Editing a minibinder against the CoA-binding protein of Veillonella montpellierensis

Target, the CoA-binding protein: MTIEEALKKDVVWAVLGATPKENKFGFKLYKRLKSYGYEVYPVNPNAEQVDGDICYSTLTDIPKVVDIVNVVVPEQVGVAAMSECEKLGISTVWLQPGADTDAVINAAKERNINVIIDCVLVQLP

Starting binder: NKKNLSSEEAFEAFYDILVKIRKEAKESGGKISFSEVYFRKRSEIREIIRELGFKNFSELFDYIQ

Predicted structure:
């Protein structure tokens, strides 16, 4: 999946690391995707809601087939998420700058997960 | 410097870096992607992060995520 394909309006997103804290990267990413009309689900085991929407504890808990995961979590969480993506058949991840450590990239590649490294906020100004 | 930098101010400084990377990629007419510019500028990005008062990219990222 190319960046251009990922930004089509029929693509279903998850934001792994979405947060209700409005000053944080994860809130801004979730809000921006939602504001542009994407179907997007927030994932954070420590939050019940993000921007007034139900937040899921895991990718597995989302009641829809997710096409792409926007990753904005610390390295260890990002590495673990690649195993979950593989299990769910999610074959593309979008690593935000800062979440794109070698360990996360390698975990994705080992599982034949396509990796995009870009920023949703600069792609959707 | 980091002592006076709020999470929001740190994010804005980080976001400004990303905007410049996006601009350079766009000005190439599609010849160079965002990720290519981003990886080519790794040393400059590290220097800016240190000038903001963070030890490394991981510390900045943990502060703003």
């Amino acid at each position: 999946m190319t960046i251009e394909e990922a930004l089509k309006k029929d693509v279903v997103w998850a934001v792994l690391g979405a947060t209700p804290k409005e000053n944080k990267f994860g809130f801004k990413l979730y809000k921006r995707l939602k504001s542009y009309g994407y179907e997007v689900y927030p994932v954070n085991p420590n939050a019940e809601q993000v921007d007034g929407d139900i937040c899921y504890s895991t990718l597995t808990d989302i009641p829809k087939v997710v096409d792409i995961v926007n990753v904005v979590v610390p390295e260890q969480v990002g590495v673990a998420a690649m195993s979950e993506c593989e299990k769910l058949g999610i074959s593309t991840v979008w690593l935000q700058p800062g979440a794109d450590t070698d360990a996360v990239i390698n975990a994705a590649k080992e599982r034949n997960i396509n990796v995009i490294i870009d920023c949703v906020l600069v792609q959707l100004p | 410097n980091k002592k006076n930098l709020s999470s929001e101010e740190a994010f804005e400084a980080f976001y400004d870096i990303l905007v410049k990377i996006r601009k350079e990629a766009k000005e190439s007419g599609g010849k160079i992607s965002f990720s290519e510019v981003y990886f080519r500028k790794r040393s400059e990005i590290r220097e800016i992060i240190r000038e903001l008062g963070f030890k490394n990219f991981s510390e900045l990222f943990d502060y703003i995520q």

All structures and binding outcomes described here come from computation, and none has been measured.

Step 1. Q: What does Tyr15Glu + Ile64His, in helices 1 and 3, do to the starting binder? A: Predicted affinity falls sharply, and both edits are dropped. Tyr15 lies against the target's Leu121 and Val122, and Ile64 forms a main-chain hydrogen bond with target Phe25. The edited binder cannot be placed with confidence. A charged glutamate probably suits those nonpolar neighbours poorly, but either edit could be responsible.

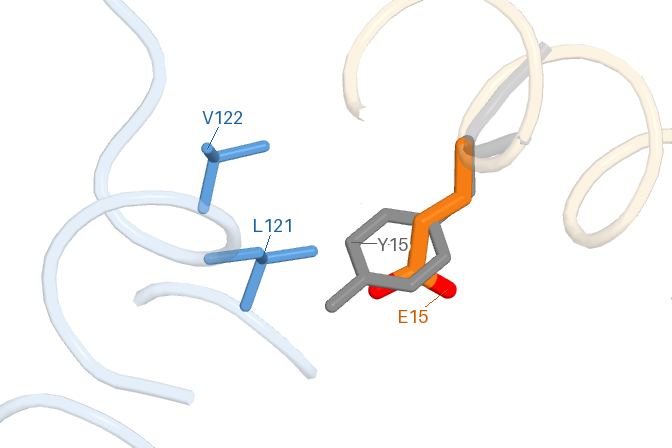
Tyr15Glu beside target Leu121 and Val122, with the old side chain in gray, the new one in orange and target residues in blue. The close-ups each come from a single predicted structure, whose polar contacts are dashed; only those that persist from model to model count as bonds in the text.

Step 2. Q: How does Tyr63His in helix 3 fare? A: By the model, the design is far less likely to bind, so Tyr63 stays. Tyrosine and histidine both make a backbone hydrogen bond to target Lys24, so the contacts do not explain the loss.

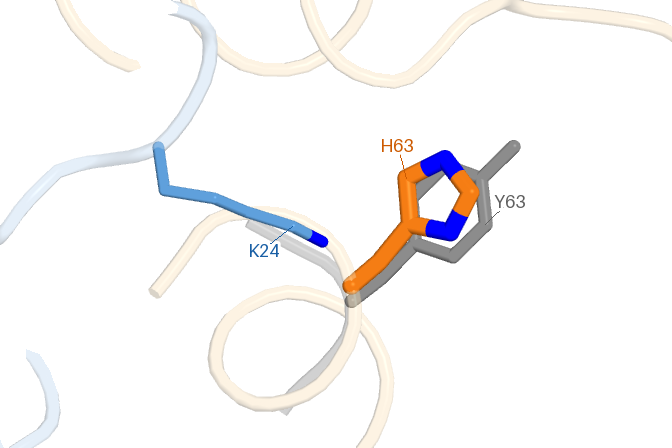
Tyr63His on the binder, with target Lys24.

Step 3. Q: What follows from Phe61Gln, also in helix 3? A: Predicted affinity falls steeply, and the edit is set aside. Phe61 nestles among the target's Phe25, Val72, Val73, Gly98 and Ala99, whereas glutamine leaves the binder without a reliable modelled position. This largely nonpolar patch appears to suit a broad aromatic ring better than a flexible, polar amide.

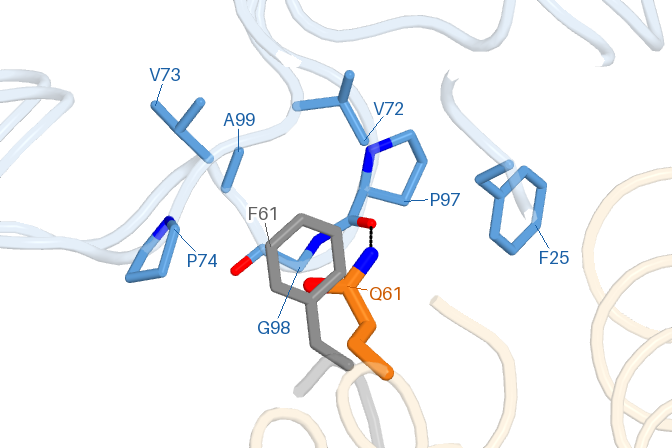
Phe61Gln among target Phe25, Val72, Val73, Pro74, Pro97, Gly98 and Ala99.

Step 4. Q: What happens with Arg22Phe + Ser35Ile, in helices 1 and 2? A: The pair brings a large fall in predicted affinity and is discarded. Arg22 rests against target Val122 and Ser35 against target Ile117, but the edited complex is too uncertain to read. Larger hydrophobic groups might seem natural beside valine and isoleucine, yet one or both may be the wrong shape for the space.

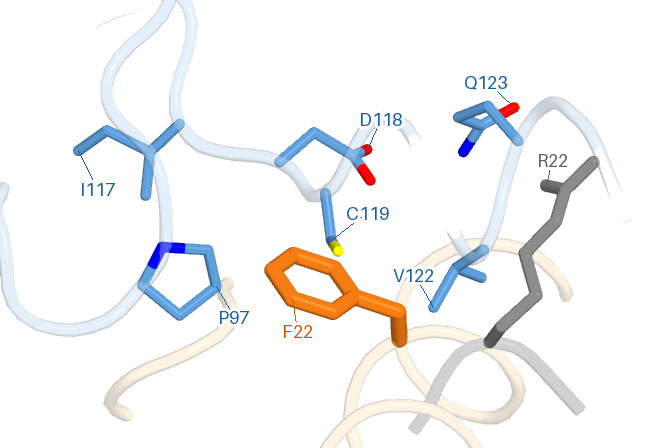
Arg22Phe, with target residues including Cys119, Val122 and Gln123.

Step 5. Q: And with Ser35Pro + Ile64Leu, in helices 2 and 3? A: The model makes binding much less likely, leaving the starting binder as the best design so far. No dependable arrangement emerges to show what becomes of Ser35's contact with target Ile117 or Ile64's backbone bond to target Phe25. Proline lacks a backbone NH and could disturb helix 2, though its effect cannot be separated from the leucine's.

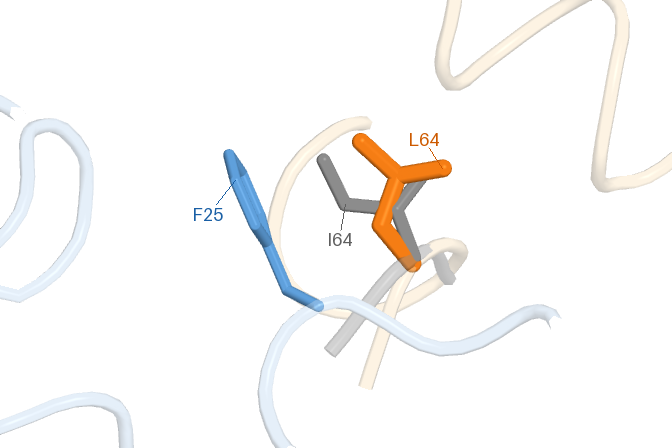
Ile64Leu next to target Phe25.

Step 6. Q: What is the effect of Ser7Glu + Ser35Ala, in helices 1 and 2? A: Predicted affinity rises, and both edits are carried forward in the new best design so far. Ser7 hydrogen-bonds to target Lys24; the longer, negatively charged Glu7 forms a salt bridge with that lysine and also touches and hydrogen-bonds to target Asn23. Ala35 only grazes target Ile117, which serine sits against. The charge pairing is a plausible source of the gain, as is alanine's preference for helices, but neither edit is tested alone.

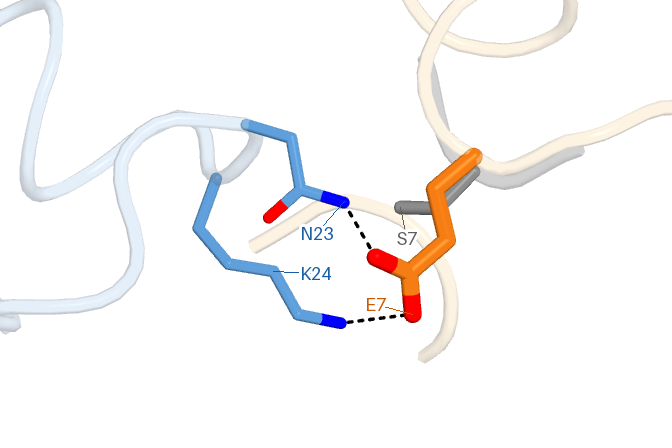
Ser7Glu with target Asn23 and Lys24.

Step 7. Q: How does the design respond to Phe34His in helix 2? A: It becomes far less likely to bind, by the model, and Phe34 is retained. The phenyl ring presses against the target's Pro97, Asp118 and Val122; with histidine, the binder's placement is uncertain. A smaller, more polar ring probably covers this surface less well.

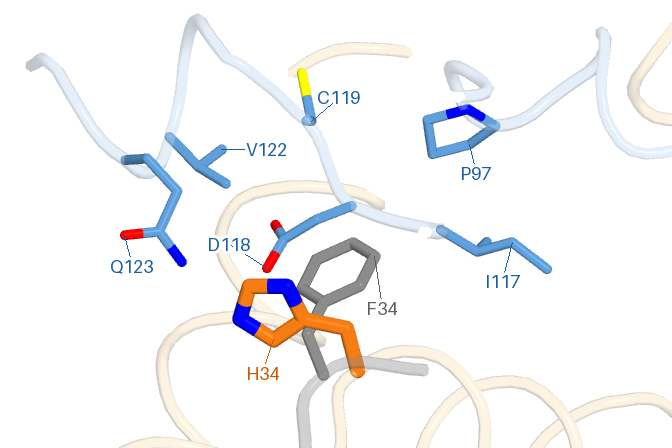
Phe34His, laid onto the earlier design's pose, with target residues including Pro97, Asp118 and Val122.

Step 8. Q: What comes of Phe57Tyr + Ile64Phe, both in helix 3? A: Predicted affinity falls a long way, and neither edit is kept. Tyr57 touches target Pro97 and Gly98 just as Phe57 does, while Phe64 keeps the backbone bond to target Phe25 and adds packing against it. Elsewhere, binder Ala35 and Gln65 pick up contacts with target Ile117 and Val73, respectively. However, binder Phe34 parts from target Val122, and Gln65 loses its main-chain hydrogen bond with target Gly26. The added bulk may shift the binder, so that new contacts come at the price of more useful ones.

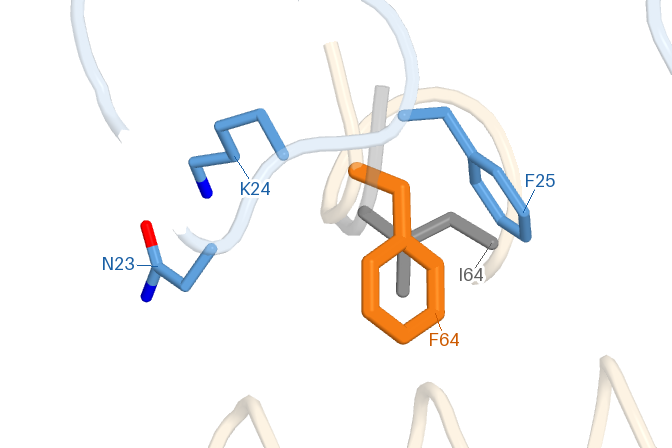
Ile64Phe with target Asn23, Lys24 and Phe25.

Step 9. Q: Where does Leu18Val in helix 1 lead? A: To a large fall in predicted affinity, so Leu18 remains. Valine keeps leucine's contacts with target Pro97 and Cys119 and adds target Val122, but binder Phe34 loses its own contact with Val122, as in step 8. The shorter, beta-branched side chain may unsettle the neighbouring packing, and it is generally less at home in a helix.

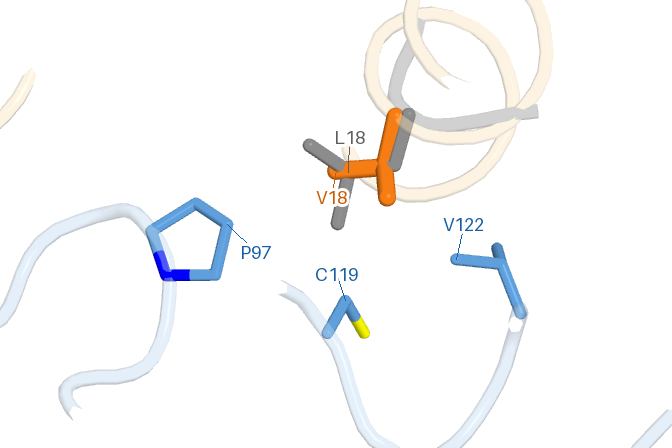
Leu18Val with target Pro97, Cys119 and Val122.

Step 10. Q: What does the model make of Phe34Leu in helix 2? A: It finds binding much less likely, and the edit is rejected. Phenylalanine's seat on target Pro97, Asp118 and Val122 gives way to a complex with no trustworthy geometry. Since nonpolar leucine and aromatic histidine both fare poorly, the site seems to need size, flatness and hydrophobicity together.

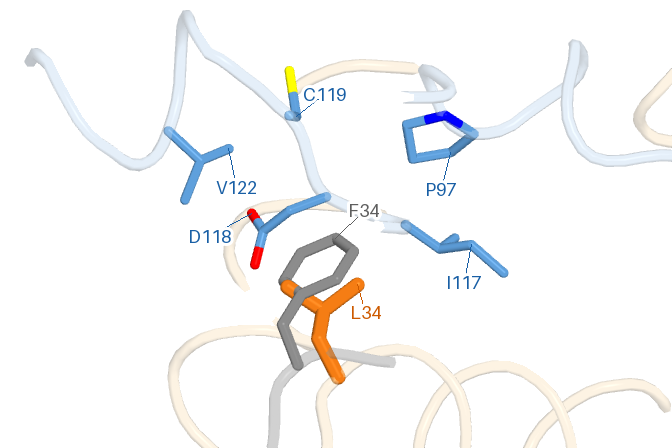
Phe34Leu with target Pro97, Ile117, Asp118, Cys119 and Val122.

Step 11. Q: How does Tyr63Phe in helix 3 turn out? A: Predicted affinity rises, and Phe63 joins Glu7 and Ala35 in the best design so far. The backbone hydrogen bond to target Lys24 is present before and after, so the contacts offer no explanation. With histidine below tyrosine and phenylalanine above it, the position may favor a more hydrophobic ring, perhaps for the binder's own packing.

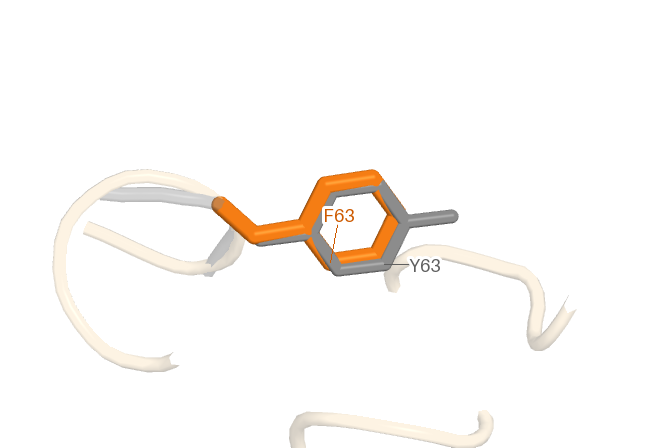
Tyr63Phe, with no target residue near enough to be drawn.

Step 12. Q: What about Tyr15Val + Phe34Asp, in helices 1 and 2? A: This design is far less likely to bind, by the model, and goes no further. Tyr15 covers target Leu121 and Val122, and Phe34 meets target Pro97, Asp118 and Val122; without the two rings, no convincing complex is predicted. Aspartate could be repelled by target Asp118, and the earlier edits at position 34 suggest that losing phenylalanine is costly in itself. Val15 may contribute too.

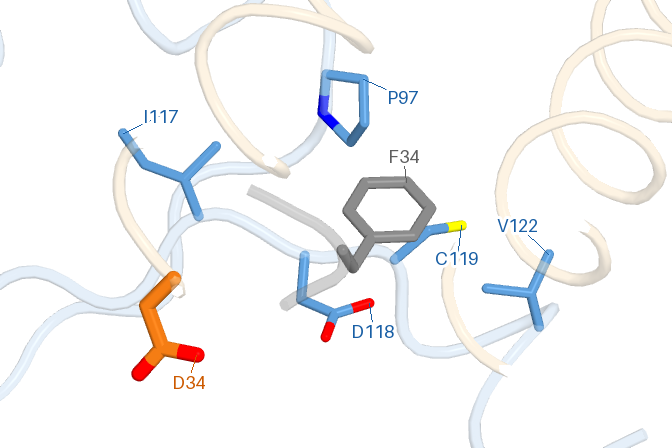
Phe34Asp, laid onto the earlier design's pose, with target residues including Pro97, Asp118 and Val122.

Step 13. Q: What results from Tyr15His + Asn56Ser, in helix 1 and a loop? A: Predicted affinity is about the same, and the edits are not adopted. His15 still reaches target Leu121 but gives up tyrosine's contact with target Val122. Neither asparagine nor serine at binder position 56 has a lasting contact with the target. Position 15 apparently tolerates a smaller ring, at least in this pairing.

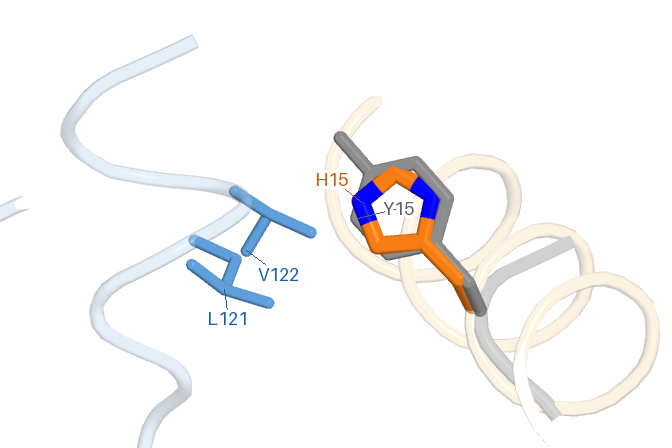
Tyr15His beside target Leu121 and Val122.

Step 14. Q: What does Phe61Leu do in helix 3? A: Predicted affinity falls heavily, so Phe61 stays. Where phenylalanine spans target Phe25, Val72, Val73, Gly98 and Ala99, leucine reaches only Gly98. Binder Gln65 trades its contacts with target Gly26 and Pro74 for one with Val72. Binder Ile64 settles against target Phe25, and binder Glu7 no longer lies against target Lys24. Taken with the glutamine result, this suggests that the patch needs the ring's breadth as well as its nonpolar character.

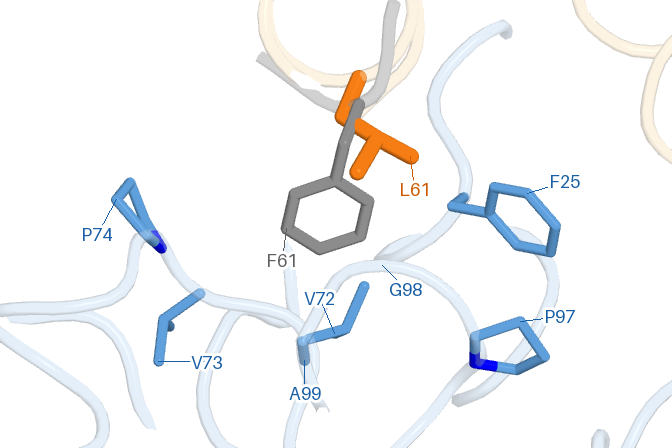
Phe61Leu among target Phe25, Val72, Val73, Pro74, Pro97, Gly98 and Ala99.

Step 15. Q: How does Arg22Asn + Phe39His, in helices 1 and 2, compare with the best design so far? A: It is about as likely to bind, by the model, and is not taken forward. Asn22 preserves arginine's contact with target Val122 and adds a hydrogen bond to target Gln123. His39 loses phenylalanine's steady contact with target Ile117. The gain and loss might cancel, or both might matter little.

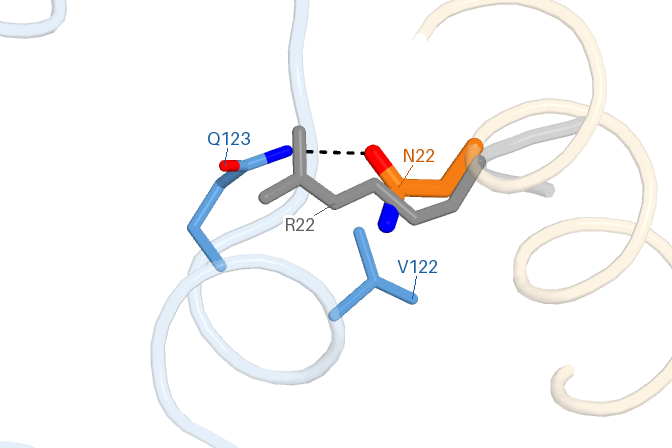
Arg22Asn with target Val122 and Gln123.

Step 16. Q: What is the outcome of Glu9Gln in helix 1? A: Predicted affinity holds roughly level, and Glu9 is left in place. Neither side chain engages the target consistently, which probably explains why removing the charge makes so little difference.

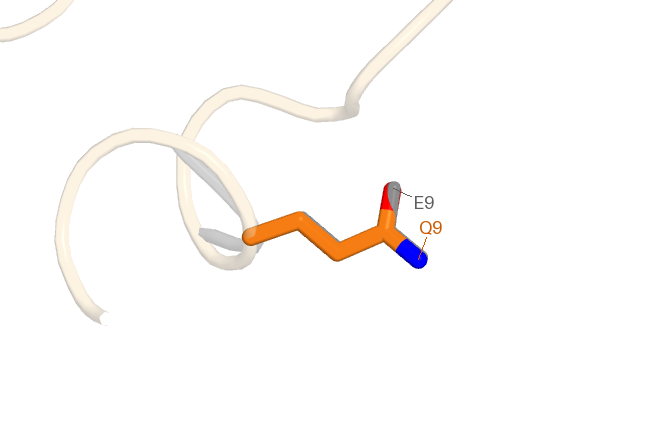
Glu9Gln, with no target residue close enough to appear.

Step 17. Q: What happens with Phe39His alone, in helix 2? A: Predicted affinity is essentially unchanged, and Phe39 stays. Histidine again lacks the steady contact that phenylalanine makes with target Ile117. That contact therefore looks dispensable, which implies that Arg22Asn and its new hydrogen bond add little in step 15.

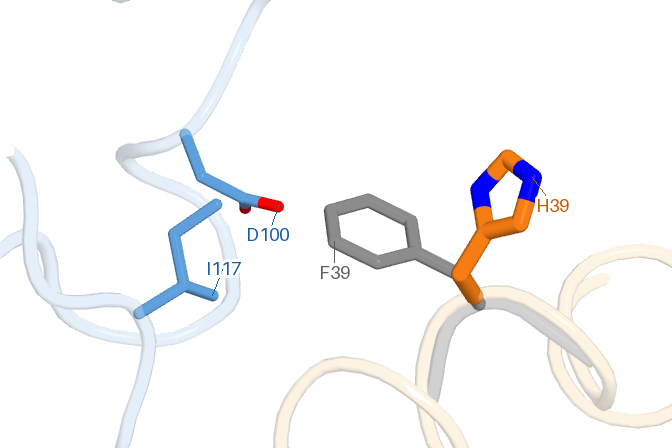
Phe39His with target Asp100 and Ile117.

The best design overall comes from step 11 and carries Ser7Glu + Ser35Ala + Tyr63Phe. Its predicted affinity is higher than the starting binder's, and its interface is modelled with confidence.

Final binder: NKKNLSEEEAFEAFYDILVKIRKEAKESGGKISFAEVYFRKRSEIREIIRELGFKNFSELFDFIQ

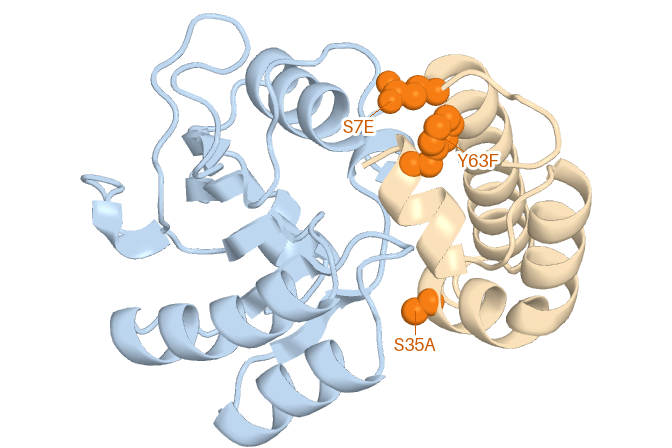
The whole final complex, with the target in pale blue, the binder in pale orange and the side chains that differ from the start as orange spheres.

For this target, the predictions favor a hydrophobic, largely aromatic face spread over the binder's three helices. The clearest preferences are for phenylalanine at 61, on the target patch around Phe25, Val72 and Val73; phenylalanine at 34, against target Pro97, Asp118 and Val122; and leucine at 18, against target Pro97 and Cys119. Binder Phe11, Phe14, Tyr15, Tyr38 and Phe57 extend this face, though none is edited alone. Phenylalanine is also preferred at 63, for reasons the contacts do not reveal.

Around that face, the favored design pairs opposite charges: binder Glu7 with target Lys24, binder Glu8 with target Lys28, and binder Arg42 with target Asp100. The gain with Glu7 is seen only alongside Ala35, and the other pairs are untested. Binder residues 63 to 65 add backbone hydrogen bonds to target Lys24, Phe25 and Gly26. Binder positions 9 and 39 tolerate the edits tried, and His15, Asn22 and Ser56 are tolerated within their pairs.

The predictions weigh against smaller or more polar side chains at binder positions 34 and 61, valine at 18 and histidine at 63. With less certainty, because the edits come in pairs, they also discourage glutamate or valine at 15, phenylalanine at 22, isoleucine or proline at 35, tyrosine at 57 and replacing Ile64. Overall, they favor preserving the fit of the hydrophobic face over simply adding contacts.